Interviewer: How does a nanobody grip a surface where long, positively charged side chains lie beside an aromatic ring and small nonpolar groups? The target is an excisionase-family DNA binding domain-containing protein from Sphingomonadaceae.

Its sequence is MHDRLLPAVMSVAEFSAWARLGKTRIYEEIASGALKTFTVGRRRLIATADAHDWLARYQCARPALRLVGRA

The starting nanobody is QVQLQESGGGLVQAGSSLRLACAATGSIISDYDVGWYRQAPGKQRGMVAIIPSDGNLDYADSVKGRFTISRDNAKNTVYLQMNSLKPEDTATYYCHAIYASYSYGYGGGAQYWGQGTQVTVSS

Backbone model:
Amino acid sequence: MHDRLLPAVMSVAEFSAWARLGKTRIYEEIASGALKTFTVGRRRLIATADAHDWLARYQCARPALRLVGRA
Amino acid sequence: QVQLQESGGGLVQAGSSLRLACAATGSIISDYDVGWYRQAPGKQRGMVAIIPSDGNLDYADSVKGRFTISRDNAKNTVYLQMNSLKPEDTATYYCHAIYASYSYGYGGGAQYWGQGTQVTVSS
């Protein structure tokens, strides 16, 4: 029912439900730089456009060029 | 910007406990979502535990009930208490911080990593 009414942004929990991925993997995607996030106040959010872009990259034949997060 | 220094790693026997510390300088750690990640040889860096600046703690399923993340704002430090250690917990443990006290703006969430501390659990 809720998938027809996607908000402009999602929380990490909402993105987890949308993407059907556990929060552990989502935090890994955030930390690697593969998933773009932003904050409003202290809430970490994922824009629905960025969620779509993430999904499109994940579906592409080029999954291997992720930033691993070595500073 | 924040600098992160991990400590508390070592070589221990299975079943032992260790406490890792991630000491922050240059900024107030409570303004960040902070996490512990670990990387074993030949593996990708994986999430262990997250303490957000606001919100609920999260743990990897493999460590739930054994590891506890906490924050001491007076010491500007985040801890990982690791109990009932297993050989599978052997890894380099990294502290990660991403800015979370930002009211606006995409791309403002700079990310910071510590240098890592080695944990080795022998059977």

Designer: Charge and shape both need matching. Target Lys23, Tyr27 and Ala31 lie in helices, Arg42 in a loop, and Arg43 and Arg44 in a strand. Numbering runs sequentially along each chain, not by an antibody scheme. Every structure and binding outcome here is a computer prediction, not a measurement.

Interviewer: Where does Asp54Thr, in CDR2, land relative to the starting design?

Designer: About level in predicted binding, so it isn't kept. Aspartate rests against target Arg42. Threonine does too, and hydrogen-bonds to its backbone, perhaps just making up for the lost negative charge.

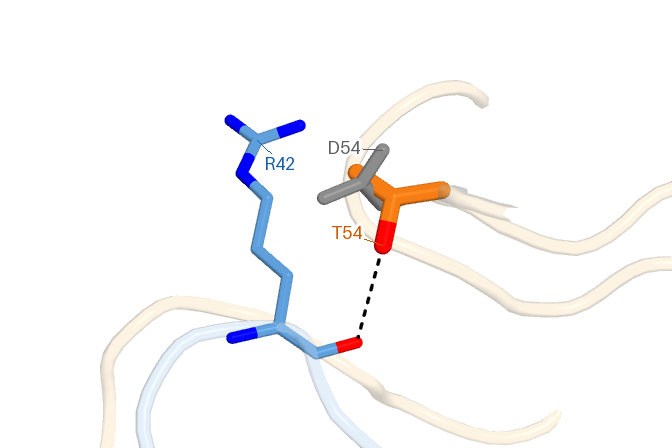
Asp54Thr beside target Arg42, with the old side chain gray, the new one orange and target residues blue. The close-ups each come from a single predicted structure, whose polar contacts are dashed; only those that persist from model to model count as bonds in the text.

Interviewer: Is Asp33Asn, in CDR1, a gain-of-affinity mutation?

Designer: No, predicted affinity falls sharply. Asp33 forms a salt bridge with target Arg44, while the mutant has no reliable placement on the target. Asparagine is similar in size but neutral, which suggests the charge matters.

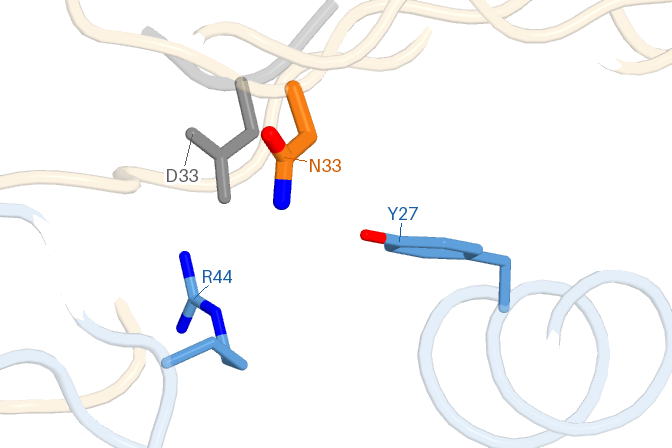
Asp33Asn with target Tyr27 and Arg44.

Interviewer: What's the verdict on Asp33Glu?

Designer: Very unfavourable, with much weaker predicted binding. Glutamate keeps the charge, yet no dependable complex emerges. Its extra methylene may put the carboxylate in the wrong place for target Arg44.

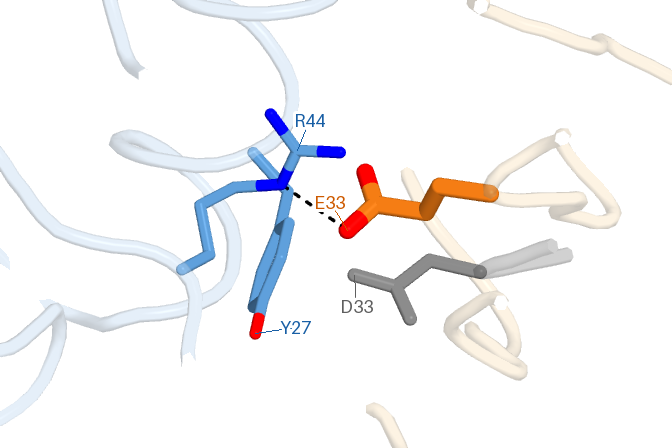
Asp33Glu with target Tyr27 and Arg44.

Interviewer: With Gln111Tyr, in CDR3, is binding tightened or loosened?

Designer: Greatly loosened, by the look of the prediction. Glutamine hydrogen-bonds to the backbone of target Ile30 and lies against Ala31. The mutant's placement is uncertain, but a rigid ring may be too bulky there.

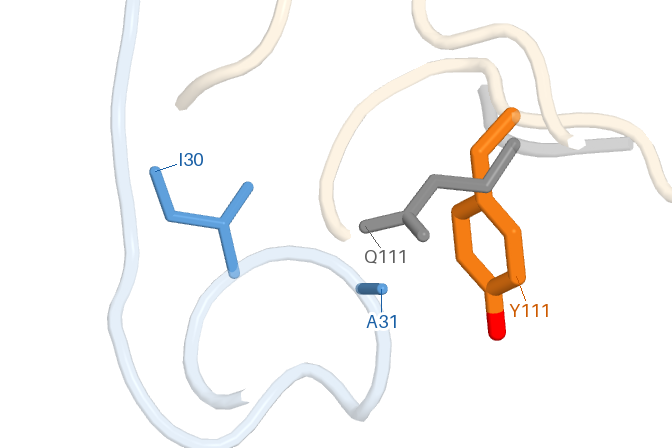
Gln111Tyr with target Ile30 and Ala31.

Interviewer: If Gln111Ser were made, would binding suffer?

Designer: Yes, it's predicted to suffer, though less than with tyrosine. Again the docking is unreliable. Serine can donate a hydrogen bond, but probably lacks glutamine's reach to the target backbone.

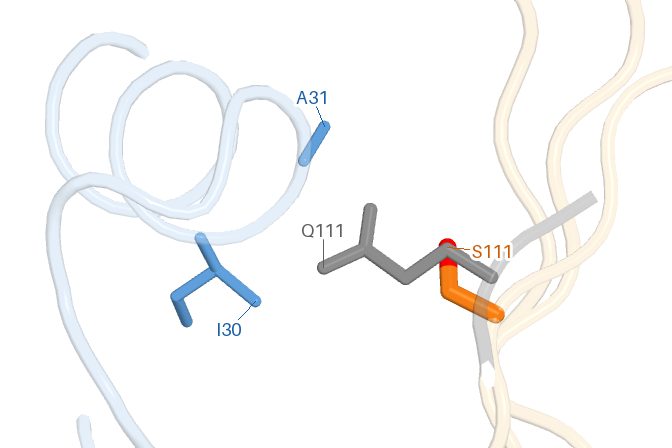
Gln111Ser with target Ile30 and Ala31.

Interviewer: Where does Ile98Pro, also in CDR3, land?

Designer: Below the starting design in predicted binding. Isoleucine leans against target Arg44, and the mutant finds no convincing arrangement. Proline restricts the backbone, which might disturb the neighbouring binder Tyr99 and its backbone hydrogen bond to that arginine.

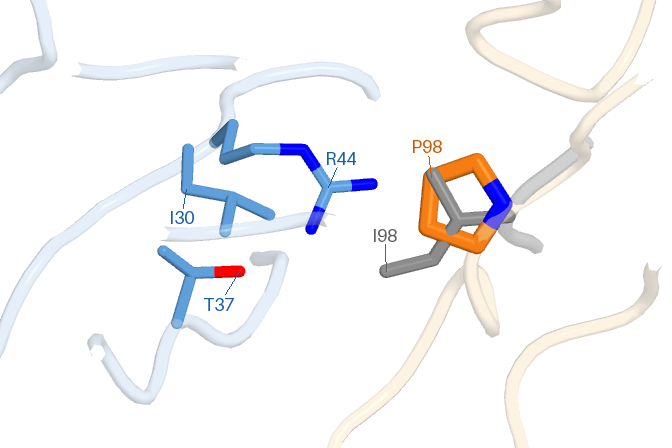
Ile98Pro with target Ile30, Thr37 and Arg44.

Interviewer: Does Ser101Gly, further along that loop, raise affinity?

Designer: Yes, predicted affinity improves, and this mutant becomes the current lead. Serine only grazes target Gly41, whereas glycine makes a backbone hydrogen bond to target Thr39. Its flexibility plausibly lets the loop settle against that strand.

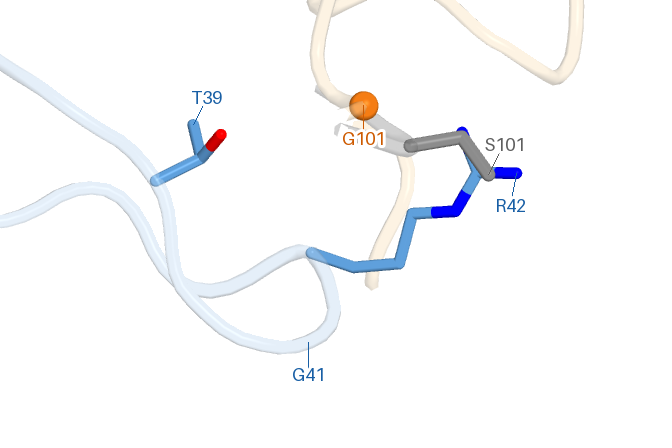
Ser101Gly with target Thr39, Gly41 and Arg42.

Interviewer: What's the verdict on Tyr106Ile, in CDR3?

Designer: Unfavourable, with weaker predicted binding than the current lead. Tyrosine lies against target Lys36 and Arg57 and hydrogen-bonds to the latter. Isoleucine, with neither ring nor hydroxyl, just brushes target Phe38. The binder also shifts, and its Gly101 loses the bond to Thr39.

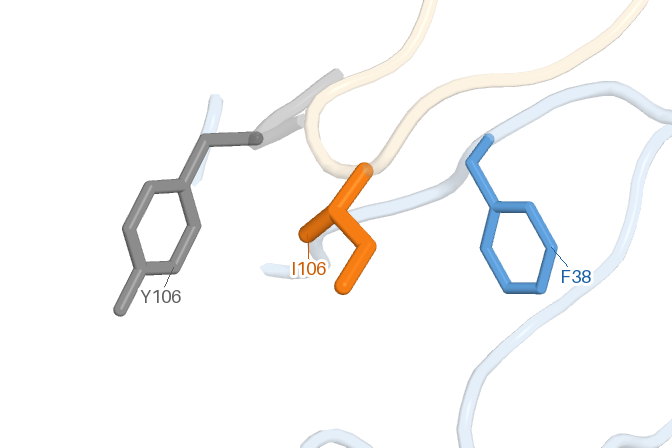
Tyr106Ile near target Phe38, with the old binder laid onto the new pose.

Interviewer: Does His96Arg, in CDR3, tighten or loosen binding?

Designer: It loosens it considerably, according to the model. Histidine sits against target Ala31, and the mutant has no trustworthy placement. A long cation may fit poorly there, especially on an arginine-rich target.

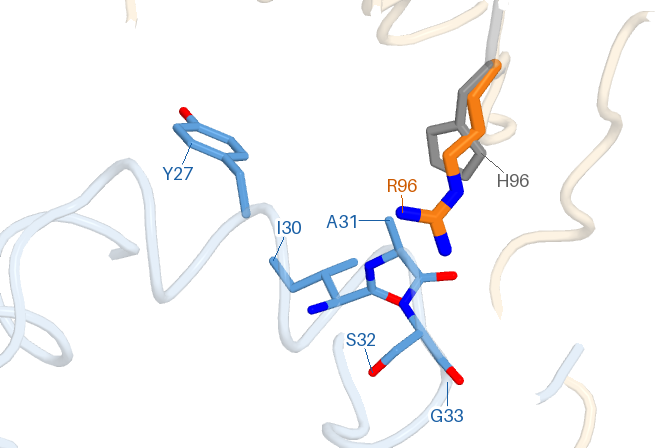
His96Arg laid onto the earlier design's pose, with target Tyr27, Ile30, Ala31, Ser32 and Gly33.

Interviewer: Would binding suffer with Asn56Asp, in CDR2?

Designer: No, it's predicted to improve greatly, so this is now the current lead, with Gly101 retained. Asparagine has no consistent partner, while aspartate rests against target Lys23. Binder Asp33 gains contact with target Tyr27, and binder Ser53 and Asp54 with Arg42. In exchange, binder Asp58 loses its salt bridge to Lys23, and binder Tyr37 its contacts with the Tyr27 backbone and Ala31. The added negative charge probably helps seat CDR2 against this basic surface.

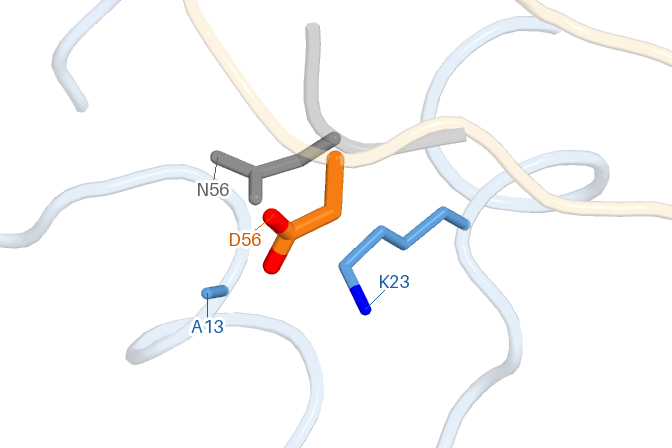
Asn56Asp with target Ala13 and Lys23, the old binder laid onto the new pose.

Interviewer: Where does Ser53Tyr, in CDR2, land relative to that lead?

Designer: Far below it in predicted binding. Tyrosine keeps serine's contact with target Arg42 and adds a hydrogen bond to it, while CDR3 gains contacts with target Ala31, Thr39 and Gly41. But binder Asp54 loses both Arg42 and a salt bridge to target Arg43 that it makes in the current lead. The ring may be crowding out a more valuable interaction.

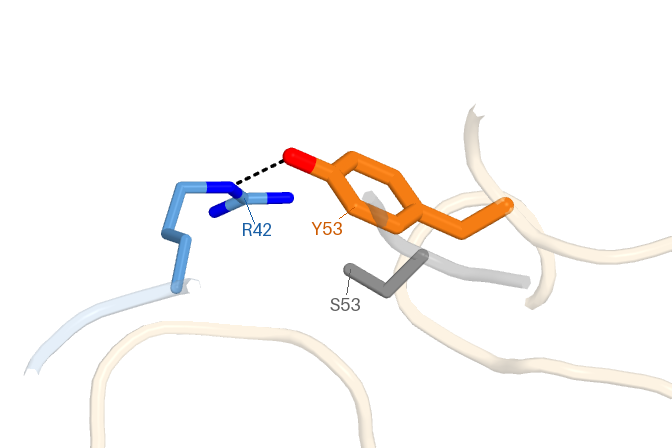
Ser53Tyr with target Arg42.

Interviewer: Is the neighbouring Pro52Met a gain-of-affinity mutation?

Designer: No, it's expected to reduce affinity sharply. Both residues touch target Tyr27, and binder Asp56 even gains a salt bridge to Lys23. However, binder Ser53 and Asp54 let go of Arg42, and the bridge to Arg43 disappears. Proline's rigidity probably holds CDR2 in shape.

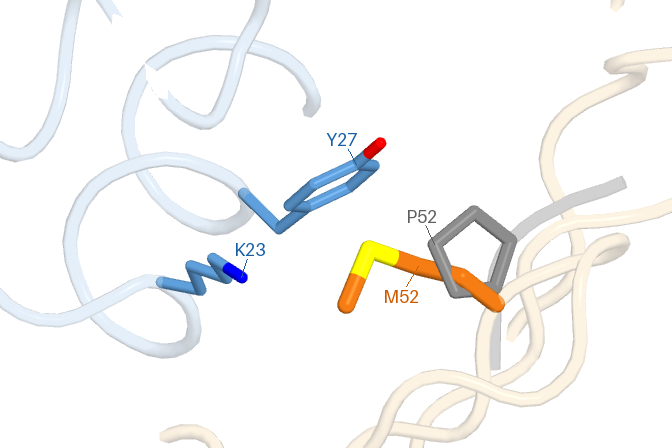
Pro52Met with target Lys23 and Tyr27.

Interviewer: What's the verdict on Asp33Ala?

Designer: Strongly unfavourable for predicted binding, with no reliable complex. In the current lead, aspartate touches target Tyr27 as well as pairing with Arg44. Alongside the asparagine and glutamate mutants, this suggests that both charge and length matter.

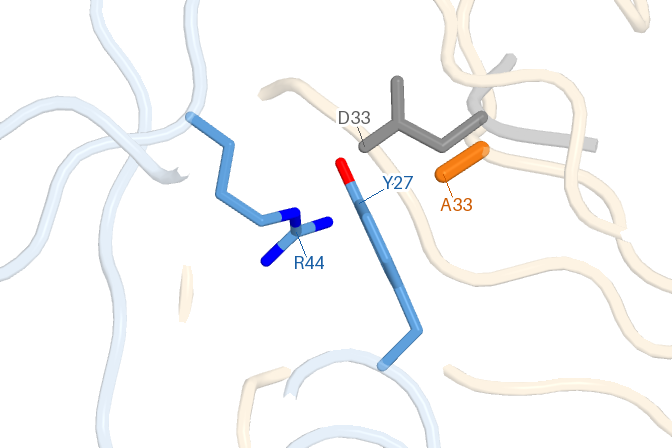
Asp33Ala with target Tyr27 and Arg44.

Interviewer: With Gly107Ala, in CDR3, is binding tightened or loosened?

Designer: Much loosened, the prediction suggests. Glycine only skims target Thr37, and alanine has no lasting contact. Yet binder Ser53 and Asp54, over in CDR2, lose their hold on target Arg42, and Asp54 its bridge to Arg43. Perhaps CDR3 needs a backbone shape that glycine allows, and changing it tilts the binder.

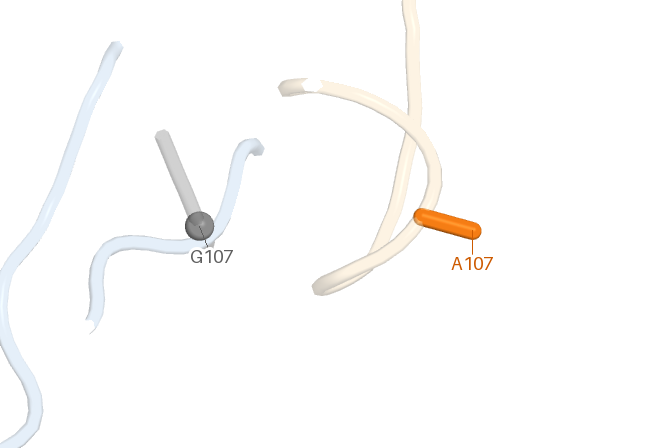
Gly107Ala, with the old binder laid onto the new pose and no target residue close enough to draw.

Interviewer: If Gly107Ser were made, would binding suffer?

Designer: Yes, heavily, in the model. Serine finds no steady partner either. Binder Ser103 and Gly105 gain backbone hydrogen bonds to target Gly41 and Thr39 respectively, but the same CDR2 contacts vanish. That fits a position with little tolerance for a side chain.

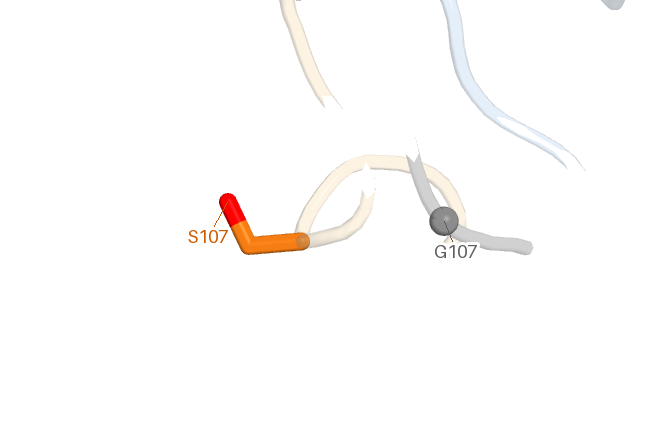
Gly107Ser, with the old binder laid onto the new pose and no target residue close enough to draw.

Interviewer: Where does Tyr106Leu land?

Designer: Far below the current lead in predicted binding. Here tyrosine only lightly meets target Thr37, Ala47 and Asp50. Leucine makes no persistent contact, and binder Asp54 loses its bridge to Arg43. Such faint local contacts don't explain so large a drop.

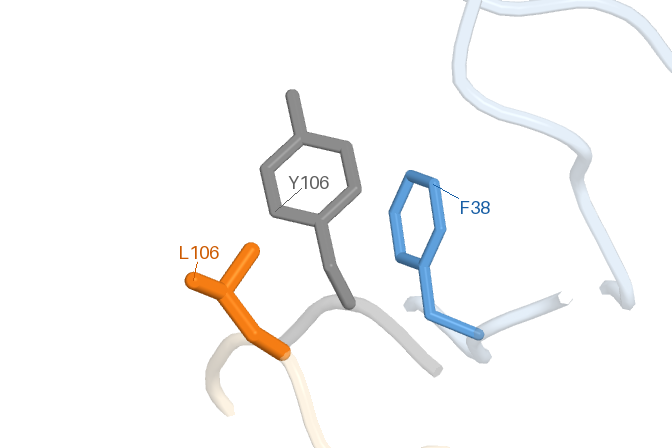
Tyr106Leu near target Phe38, with the old binder laid onto the new pose.

Interviewer: Which design comes out best overall?

Designer: The one carrying Ser101Gly and Asn56Asp. It's predicted to bind far better than the start, with moderate confidence in the modelled interface.

Its sequence is QVQLQESGGGLVQAGSSLRLACAATGSIISDYDVGWYRQAPGKQRGMVAIIPSDGDLDYADSVKGRFTISRDNAKNTVYLQMNSLKPEDTATYYCHAIYAGYSYGYGGGAQYWGQGTQVTVSS

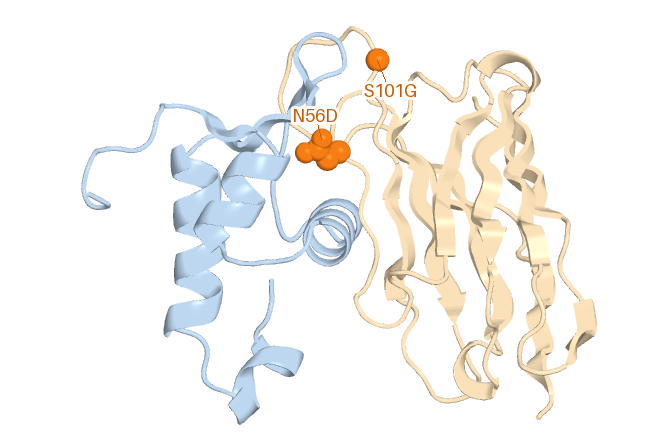
The whole final complex, with the target pale blue, the binder pale orange and the side chains changed by Asn56Asp and Ser101Gly as orange spheres.

Interviewer: So what does this target want from a binder?

Designer: The predictions favor aspartates facing its basic residues: binder Asp33 at Arg44, Asp54 at Arg42 and Arg43, and Asp56 and Asp58 at Lys23. Threonine is tolerated at 54, but that's known only in the starting design. Nonpolar binder Met47, Ile50 and Pro52 cover target Tyr27, while Ile98 and Gln111 meet Ala31, the glutamine also reaching its backbone.

They also favor glycine at binder positions 101 and 107, in a CDR3 whose backbone hydrogen-bonds to target Thr39 and Arg44, and tyrosine over aliphatic residues at 106. Avoid changing the charge or length of Asp33, replacing Pro52 or Gln111, or introducing bulk at 53, arginine at 96 or proline at 98. Extra hydrogen bonds elsewhere don't appear to compensate when CDR2 loses its hold on target Arg42 and Arg43.